# Varying an antibody against the UPF0251 protein A2X35_07580

The target was the UPF0251 protein A2X35_07580 from unclassified Elusimicrobiota, or possibly one domain of it. The binder, an antibody Fv, was modelled against a helical patch and its neighbouring loops.

Target sequence: MTRPLKCRKITAEPRAYYFKPRAVPMCELEEVSLRLDEFQALKLSEVDGKEQAEAAAAMKISRQTFGNILASARRKIADAVVNGKALKIDCRLAGTKKA

Starting Fv: VH: EVQLVQSGAEVKKPGESLKISCKGSGYNFEAAFMGWVRQMPGKGLEWMGDIVPLLDKTYYSEKFKVQVTISADKSISTAYLQWSSLKASDTAMYYCARGDSSSPRGLDYWGQGTLVTVSS VL: DIVMTQTPLSLSVTPGQPASISCRSSQSVVSSKGYTWFHWYLQKPGQSPQLLIYEASKRFEGVPDRFSGSGSGTDFTLKISRVEAEDVGVYYCMQDLQVPFTFGQGTKVEIK

The predicted pose of the binder on its target:
Amino acid sequence: MTRPLKCRKITAEPRAYYFKPRAVPMCELEEVSLRLDEFQALKLSEVDGKEQAEAAAAMKISRQTFGNILASARRKIADAVVNGKALKIDCRLAGTKKA
Amino acid sequence: EVQLVQSGAEVKKPGESLKISCKGSGYNFEAAFMGWVRQMPGKGLEWMGDIVPLLDKTYYSEKFKVQVTISADKSISTAYLQWSSLKASDTAMYYCARGDSSSPRGLDYWGQGTLVTVSS
Amino acid sequence: DIVMTQTPLSLSVTPGQPASISCRSSQSVVSSKGYTWFHWYLQKPGQSPQLLIYEASKRFEGVPDRFSGSGSGTDFTLKISRVEAEDVGVYYCMQDLQVPFTFGQGTKVEIK
Repeated sequence: MTRPLKCRKITAEPRAYYFKPRAVPMCELEEVSLRLDEFQALKLSEVDGKEQAEAAAAMKISRQTFGNILASARRKIADAVVNGKALKIDCRLAGTKKA
Repeated sequence: EVQLVQSGAEVKKPGESLKISCKGSGYNFEAAFMGWVRQMPGKGLEWMGDIVPLLDKTYYSEKFKVQVTISADKSISTAYLQWSSLKASDTAMYYCARGDSSSPRGLDYWGQGTLVTVSS
Repeated sequence: DIVMTQTPLSLSVTPGQPASISCRSSQSVVSSKGYTWFHWYLQKPGQSPQLLIYEASKRFEGVPDRFSGSGSGTDFTLKISRVEAEDVGVYYCMQDLQVPFTFGQGTKVEIK
């Protein structure tokens, strides 16, 4: 039927890829938001197995910038797994973006 | 330098199909979004929808979602706006405009526009 | 949908004088974490729109410092401290907090 509305109201339908720990109610769940460039860096490095220089070139950024993005992405994944947080891929919905 | 280059003006008849293009360069095309904005003659700006090419994920304004198809070809950094059956009321200027979800500043770079004229 | 309402719709300004344009949104365009999803654009005659101000108050690269933006929540203002001939065109406010993204009706600025 309907989702529980009392704990947390998601103002837009899920348009980002969303992963959450089982058994944690939505109202108690902290979120980690993965930017599109962070998602791309993880895919190029961890899934596709590209070397840092090749991945950076594919993203049209410097090696140093790629390393910083990848490190940030890795920290966010680890935070979500270790601390039982939801992981959201932030496609473009502004209400879910953080600085 | 970020550049968006659109296909040329089109003169069409009602009922014909059309696909116009927008080629983006100078940035990470896949991880940005590309939007389409309509401007009817003498009128203001209307957001039609956009696409995130990395995920092949589109978003539409309710007004336009059954009228047009937005797509992209990542291999050539090109986004498309397509009609299956044009109407005279589709006569307008169509802009592509991009945004960067990683550094959000709205629609920060715009194409030159494609004038579509639909008349018998 | 978030409705963006601009006032005035037309503005005639003596060169060198200030100009002010207001935009009101039908609901807040500030996210719960404080980001303001509100931007100003200028469309000069015969040209594509161009970004002037993002996040309500931040000037985009290359935009002269005579342009400034302010406001919060639902009420926003664009100011031009000294209007020049090159500032002629139609100014639009825009929100991208939620789909559908929406523009104001536009404010036409002319030199008298």

The target's helical patch included hydrophobic L36, F39 and M59 alongside polar D37 and Q40. Its loops supplied Y17 and a positively charged tail running from C91 to A99. Numbering is sequential along each chain shown and follows no antibody scheme.

All structures and binding outcomes here were predicted by computation, and none was measured. Each variant was built on and compared with the baseline, meaning the best design up to that point.

## 1. Heavy-chain D50Q + V52H

Heavy-chain D50Q + V52H, both in CDR-H2, was predicted to be deleterious. In the starting design, D50 formed a salt bridge with target R92, and V52 rested against target L36. Glutamine removed the charge, while histidine put a larger, more polar group at a hydrophobic contact. Either could have been costly, but the variant could not be placed reliably on the target. The starting design remained the baseline.

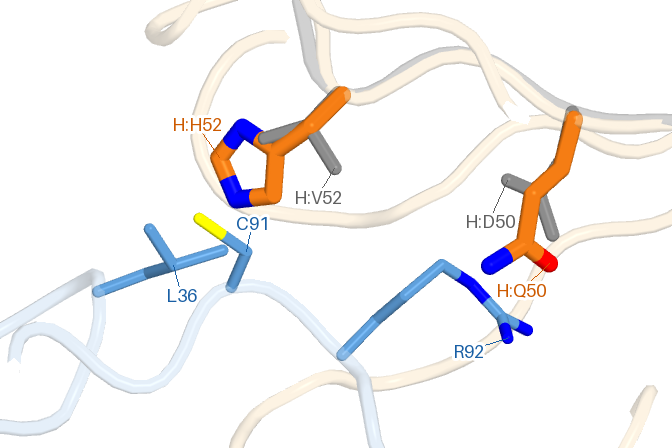
Heavy-chain D50Q + V52H overlaid on the baseline pose, with old side chains in gray, new ones in orange and target L36, C91 and R92 in blue. The close-ups each come from a single predicted structure, whose polar contacts are dashed; the text follows the consensus of the predictions, so the two can differ.

## 2. Heavy-chain V52D

On its own, heavy-chain V52D was also predicted to be deleterious. No dependable binding geometry emerged, so the explanation rests on valine's contact with target L36. Aspartate is similar in size but charged, and shedding its surrounding water to sit beside a leucine was probably unfavorable.

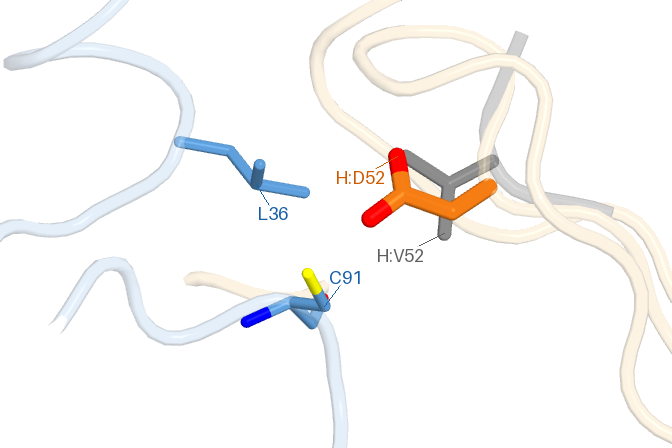
Heavy-chain V52D superimposed on the baseline pose beside target L36 and C91.

## 3. Heavy-chain S102L + light-chain S31D + V99D

The combination of heavy-chain S102L + light-chain S31D + V99D was predicted to be beneficial, and it became the baseline. In CDR-L3, valine had only grazed target L93, whereas the new aspartate formed a salt bridge with target R92. In CDR-H3, leucine exchanged serine's hydrogen bond to target D37 for packing against the same residue. Light-chain position 31 had no steady contact before or after.

The pose also shifted, and heavy-chain A31 lost touch with target L36. The added charge pairing was a plausible source of the gain, although this variant could not apportion the credit.

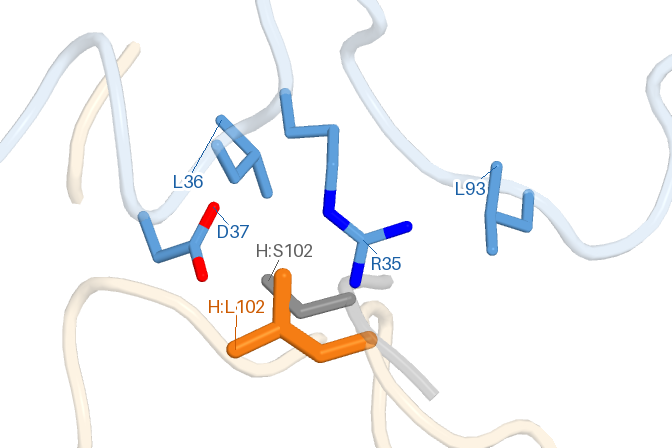
Heavy-chain S102L with target R35, L36, D37 and L93.

## 4. Heavy-chain S101D

Heavy-chain S101D was predicted to be strongly deleterious. This CDR-H3 serine had lain against target R92, and with aspartate the complex could no longer be modelled convincingly. An acid beside an arginine can look attractive, but R92 already had acidic partners in heavy-chain D50 and light-chain D99. Another may have crowded the site or repelled them.

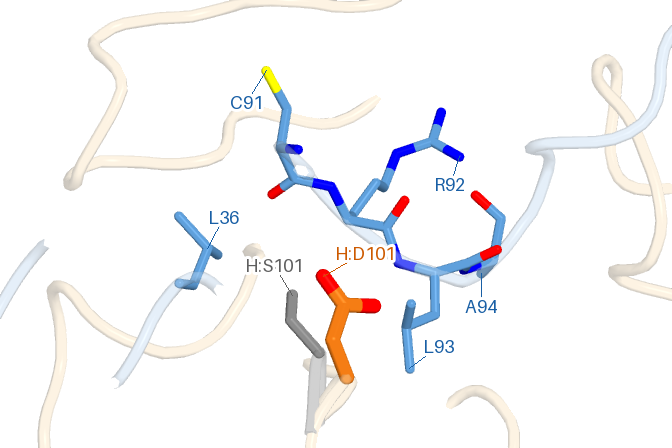
Heavy-chain S101D laid over the baseline pose, with target L36 and C91 through A94.

## 5. Heavy-chain L55W + Y59Q + S101Y

A large deleterious effect was predicted for heavy-chain L55W + Y59Q + S101Y. L55, in CDR-H2, had nestled among target Y17, L36, F39 and C91, while Y59 and S101 both touched target R92. The variant's placement was uncertain. Tryptophan and tyrosine may have been too bulky, and glutamine removed an aromatic neighbour of the arginine, but these effects could not be separated.

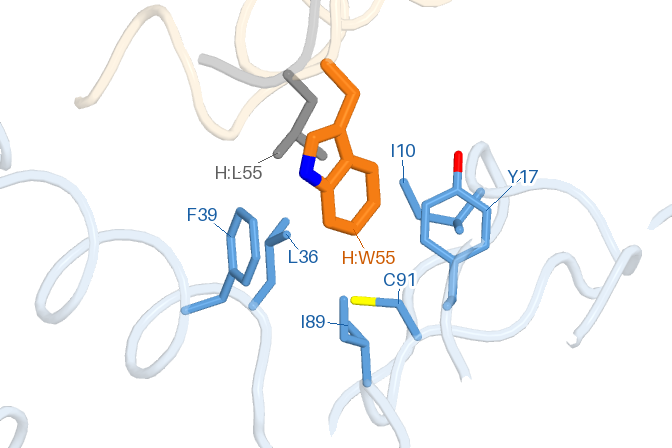
Heavy-chain L55W among target I10, Y17, L36, F39, I89 and C91.

## 6. Heavy-chain Y27E + light-chain Q98P

Together, heavy-chain Y27E + light-chain Q98P were predicted to be strongly deleterious. The CDR-H1 tyrosine had merely brushed target K60, and the CDR-L3 glutamine had hydrogen-bonded to the backbone of target A99. Proline lacks glutamine's polar side chain and restricts the backbone, so it may have disturbed CDR-L3. Losing the tyrosine could also have reshaped CDR-H1. No trustworthy model was available to distinguish these possibilities.

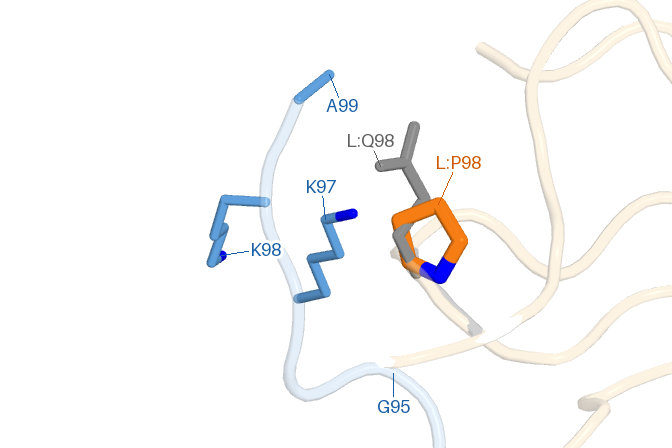
Light-chain Q98P overlaid on the baseline pose near target G95, K97, K98 and A99.

## 7. Heavy-chain D56W + light-chain D96E

For heavy-chain D56W + light-chain D96E, the prediction was again strongly deleterious. Heavy-chain D56 had no persistent target contact. Light-chain D96 had touched target A94 and shared a backbone hydrogen bond with target G95. Glutamate's extra length might have strained this close approach, or tryptophan might have disturbed CDR-H2. With the new pose unresolved, the contacts did not identify a cause.

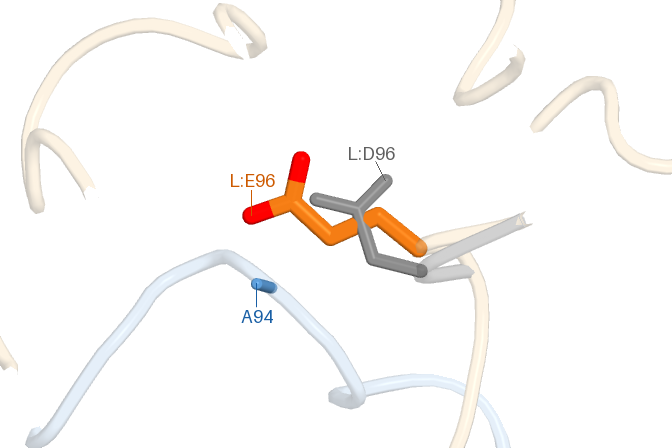
Light-chain D96E superimposed on the baseline pose next to target A94.

## 8. Heavy-chain L55N + P104Y

Heavy-chain L55N + P104Y was predicted to be highly deleterious, and no credible complex was obtained. Asparagine put a polar amide where leucine had met the largely hydrophobic cluster of target Y17, L36, F39 and C91. Tyrosine replaced a CDR-H3 proline that had leaned on target L93. Poorer hydrophobic packing, an altered loop shape or both may have been responsible.

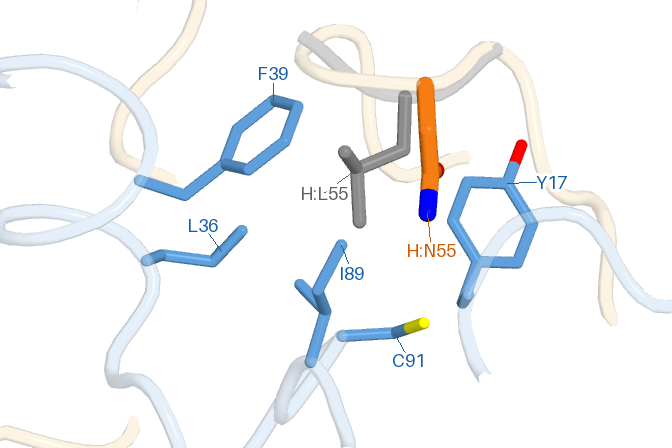
Heavy-chain L55N laid over the baseline pose among target Y17, L36, F39, I89 and C91.

## 9. Heavy-chain V52F

The single substitution heavy-chain V52F was predicted to be strongly deleterious. Valine had contacted target L36, whereas the phenylalanine variant had no well-defined pose. Because the side chain stayed hydrophobic, the likely problem was size or shape: a space suited to a compact, branched residue may not admit a ring.

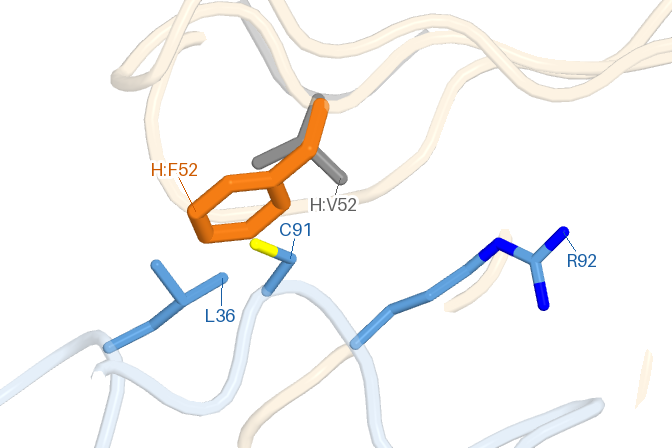
Heavy-chain V52F overlaid on the baseline pose with target L36, C91 and R92.

## 10. Heavy-chain S101M + light-chain Q98T + D99W

The predicted effect of heavy-chain S101M + light-chain Q98T + D99W was strongly deleterious. Methionine added bulk where serine had met target R92, and threonine shortened the residue that had hydrogen-bonded to the backbone of target A99. Tryptophan could not reproduce aspartate's salt bridge with R92. Any of these could have contributed, and the modelled complex was too uncertain to say which did.

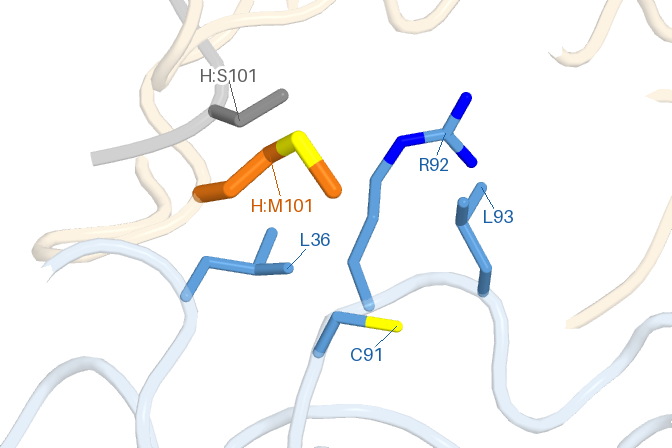
Heavy-chain S101M with target L36, C91, R92 and L93.

## 11. Light-chain D99V

Light-chain D99V, a return to the starting residue, was predicted to be deleterious. Valine could not form the salt bridge with target R92, and the binding orientation became doubtful. By undoing just one substitution from variant 3, this comparison supported a contribution from the aspartate itself. Variant 3 remained the baseline.

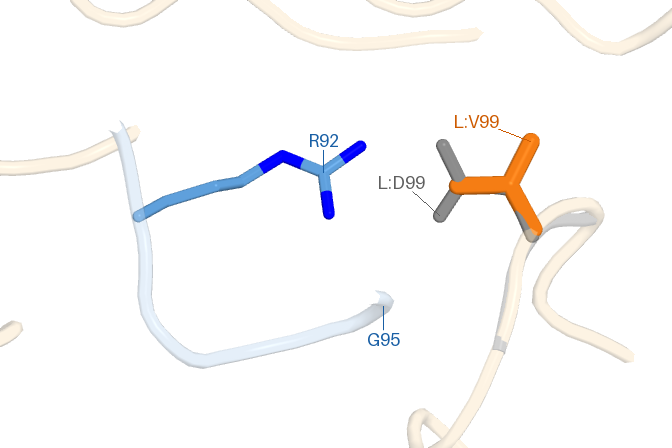
Light-chain D99V superimposed on the baseline pose beside target R92 and G95.

## 12. Heavy-chain L55V

Heavy-chain L55V was predicted to be strongly beneficial and was carried into the baseline. Valine kept leucine's contacts with target Y17, F39 and C91 and added a backbone hydrogen bond to Y17. It did not reach target L36 in this model, but heavy-chain L102 gained a contact there. The shorter side chain probably let CDR-H2 settle closer while remaining hydrophobic enough for the patch.

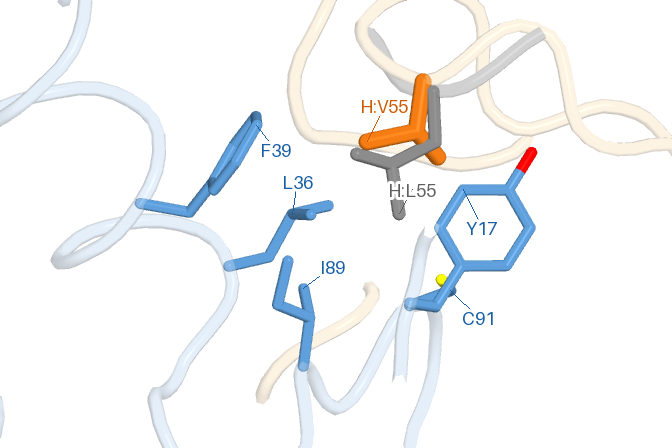
Heavy-chain L55V among target Y17, L36, F39, I89 and C91.

## 13. Heavy-chain N28T + V52W

The pair heavy-chain N28T + V52W was predicted to be strongly deleterious and gave no reliable pose. N28, in CDR-H1, had hydrogen-bonded to target Q40 and touched target M59, while V52 lay against target R92 in this baseline. Crowding by tryptophan would fit the earlier result with phenylalanine, though threonine may also have fallen short of Q40.

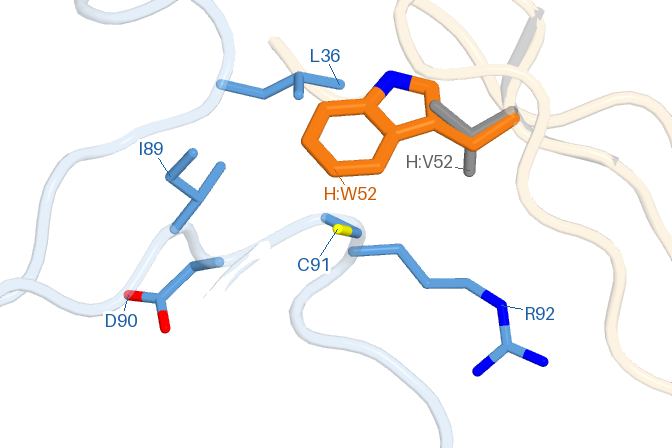
Heavy-chain V52W laid over the baseline pose, with target L36 and I89 through R92.

## 14. Heavy-chain A31V + light-chain D96A

Heavy-chain A31V + light-chain D96A was predicted to be neutral, so neither substitution was kept. In CDR-H1, alanine was by then touching target L36 again, and valine extended that contact to target Q40. Light-chain A96 retained the backbone hydrogen bond with target G95 but lost target A94. Its neighbour, light-chain L97, lost both its packing and its backbone hydrogen bond with target K97. Gains and losses may have cancelled.

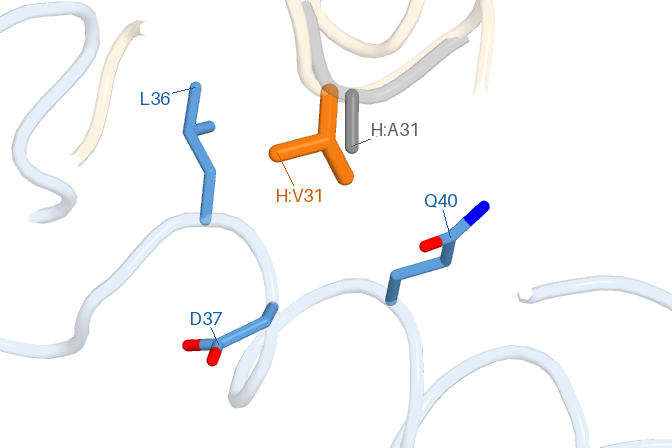
Heavy-chain A31V facing target L36, D37 and Q40.

## 15. Heavy-chain A31I + D56Q

A beneficial effect was predicted for heavy-chain A31I + D56Q, and both substitutions entered the baseline. Isoleucine spanned target L36, D37 and Q40, where alanine had reached only L36. At position 56, a glancing contact with target Y17 gave way to no steady contact.

Elsewhere, heavy-chain N28 gained a hydrogen bond to the backbone of target M59, and light-chain Q98 came to rest against target A99. Heavy-chain L54 and L102 lost target L36, and light-chain D99 lost target G95. Fuller coverage of the helix plausibly outweighed these losses, although neither substitution was tested alone.

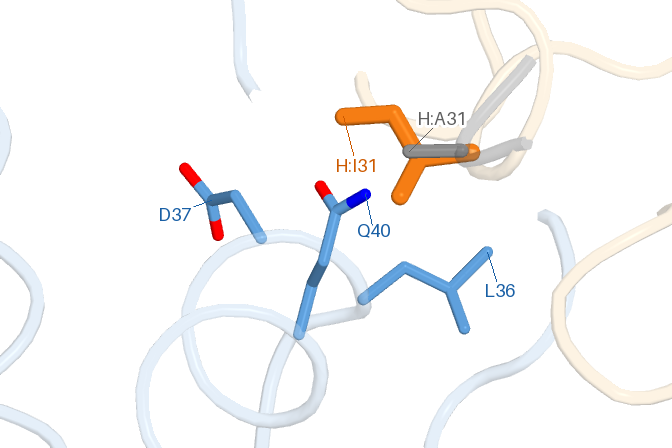
Heavy-chain A31I facing target L36, D37 and Q40.

## 16. Heavy-chain F33Q

Heavy-chain F33Q, in CDR-H1, was predicted to be deleterious. Phenylalanine had covered target R92 and A94, but glutamine reached only R92. Heavy-chain S101 also lost its contact with R92 and its backbone hydrogen bond with target L93, and heavy-chain N28 lost its bond to the backbone of target M59. The rigid ring may therefore have helped position the target for other contacts.

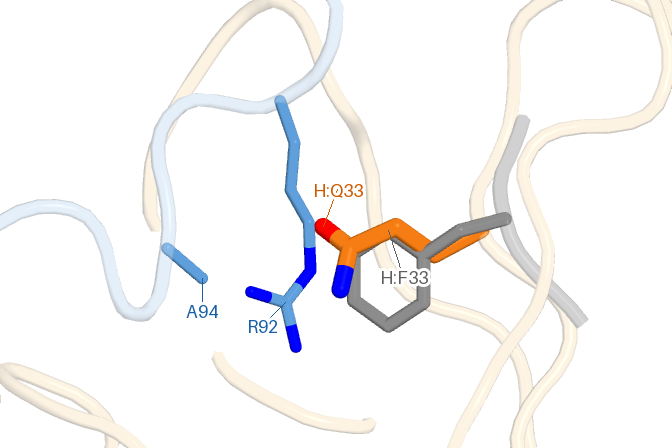
Heavy-chain F33Q beside target R92 and A94.

## 17. Heavy-chain N28K + I31M + light-chain Q98W

Heavy-chain N28K + I31M + light-chain Q98W was predicted to be deleterious and was not retained. Lysine touched target K60 but gave up asparagine's hydrogen bonds to target Q40 and M59. Methionine kept isoleucine's partners, and tryptophan spread from target A99 onto K97 and K98.

Heavy-chain E30 gained a hydrogen bond to target Q40, and heavy-chain V52 and L54 picked up target C91 and L36, respectively. However, the salt bridge between light-chain D99 and target R92 disappeared. The new contacts apparently did not make up for the polar interactions lost.

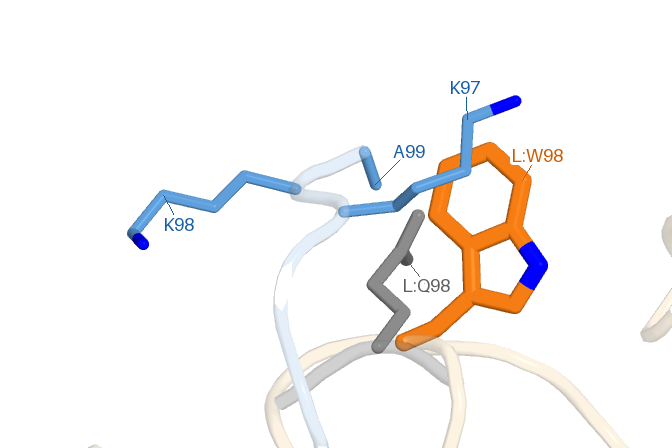
Light-chain Q98W near target K97, K98 and A99, with the baseline binder laid onto the variant's pose.

## What this target wants from a binder

The best design was variant 15, which was predicted to bind far better than the start. It carried heavy-chain A31I + L55V + D56Q + S102L and light-chain S31D + V99D, and its interface was modelled with confidence.

Final Fv: VH: EVQLVQSGAEVKKPGESLKISCKGSGYNFEIAFMGWVRQMPGKGLEWMGDIVPLVQKTYYSEKFKVQVTISADKSISTAYLQWSSLKASDTAMYYCARGDSLSPRGLDYWGQGTLVTVSS VL: DIVMTQTPLSLSVTPGQPASISCRSSQSVVDSKGYTWFHWYLQKPGQSPQLLIYEASKRFEGVPDRFSGSGSGTDFTLKISRVEAEDVGVYYCMQDLQDPFTFGQGTKVEIK

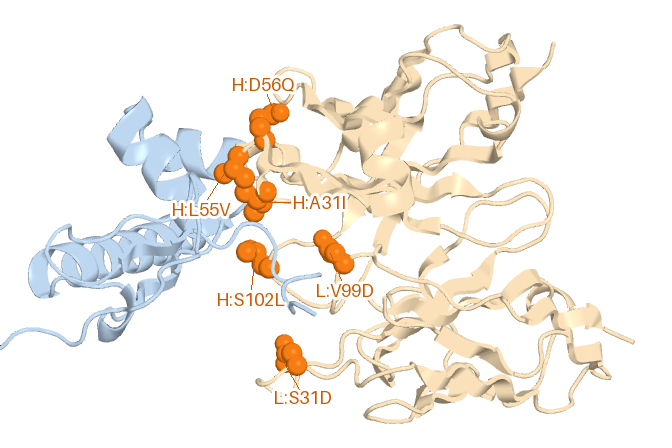
The final complex, with the target in pale blue, the binder in pale orange and side chains that differ from the start as orange spheres.

The predictions favored enclosing target R92 with acids at heavy-chain 50 and light-chain 99, and with aromatic rings at heavy-chain 33 and 59 and light-chain 101. Single substitutions supported heavy-chain F33 and light-chain D99, while the other roles rested mainly on contacts. Nearby, compact heavy-chain V52 and S101 were preferred in every comparison that changed them.

Hydrophobic side chains fared best when sized to their site. Valine was favored at heavy-chain 55, which met target Y17, L36, F39 and C91 in the final model. Less certainly, isoleucine was favored at heavy-chain 31 against the helix, with a hydrogen-bonding asparagine at heavy-chain 28. Backbone hydrogen bonds from heavy-chain S101 and light-chain D96 and L97 held the target's tail.

The predictions argued against rings or an acid at heavy-chain 52, an acid at heavy-chain 101, and loss of the acid at light-chain 99. Combined substitutions also suggested avoiding bulk at heavy-chain 101, large or polar residues at heavy-chain 55, and changes that could distort CDR-L3 where it followed the target's backbone.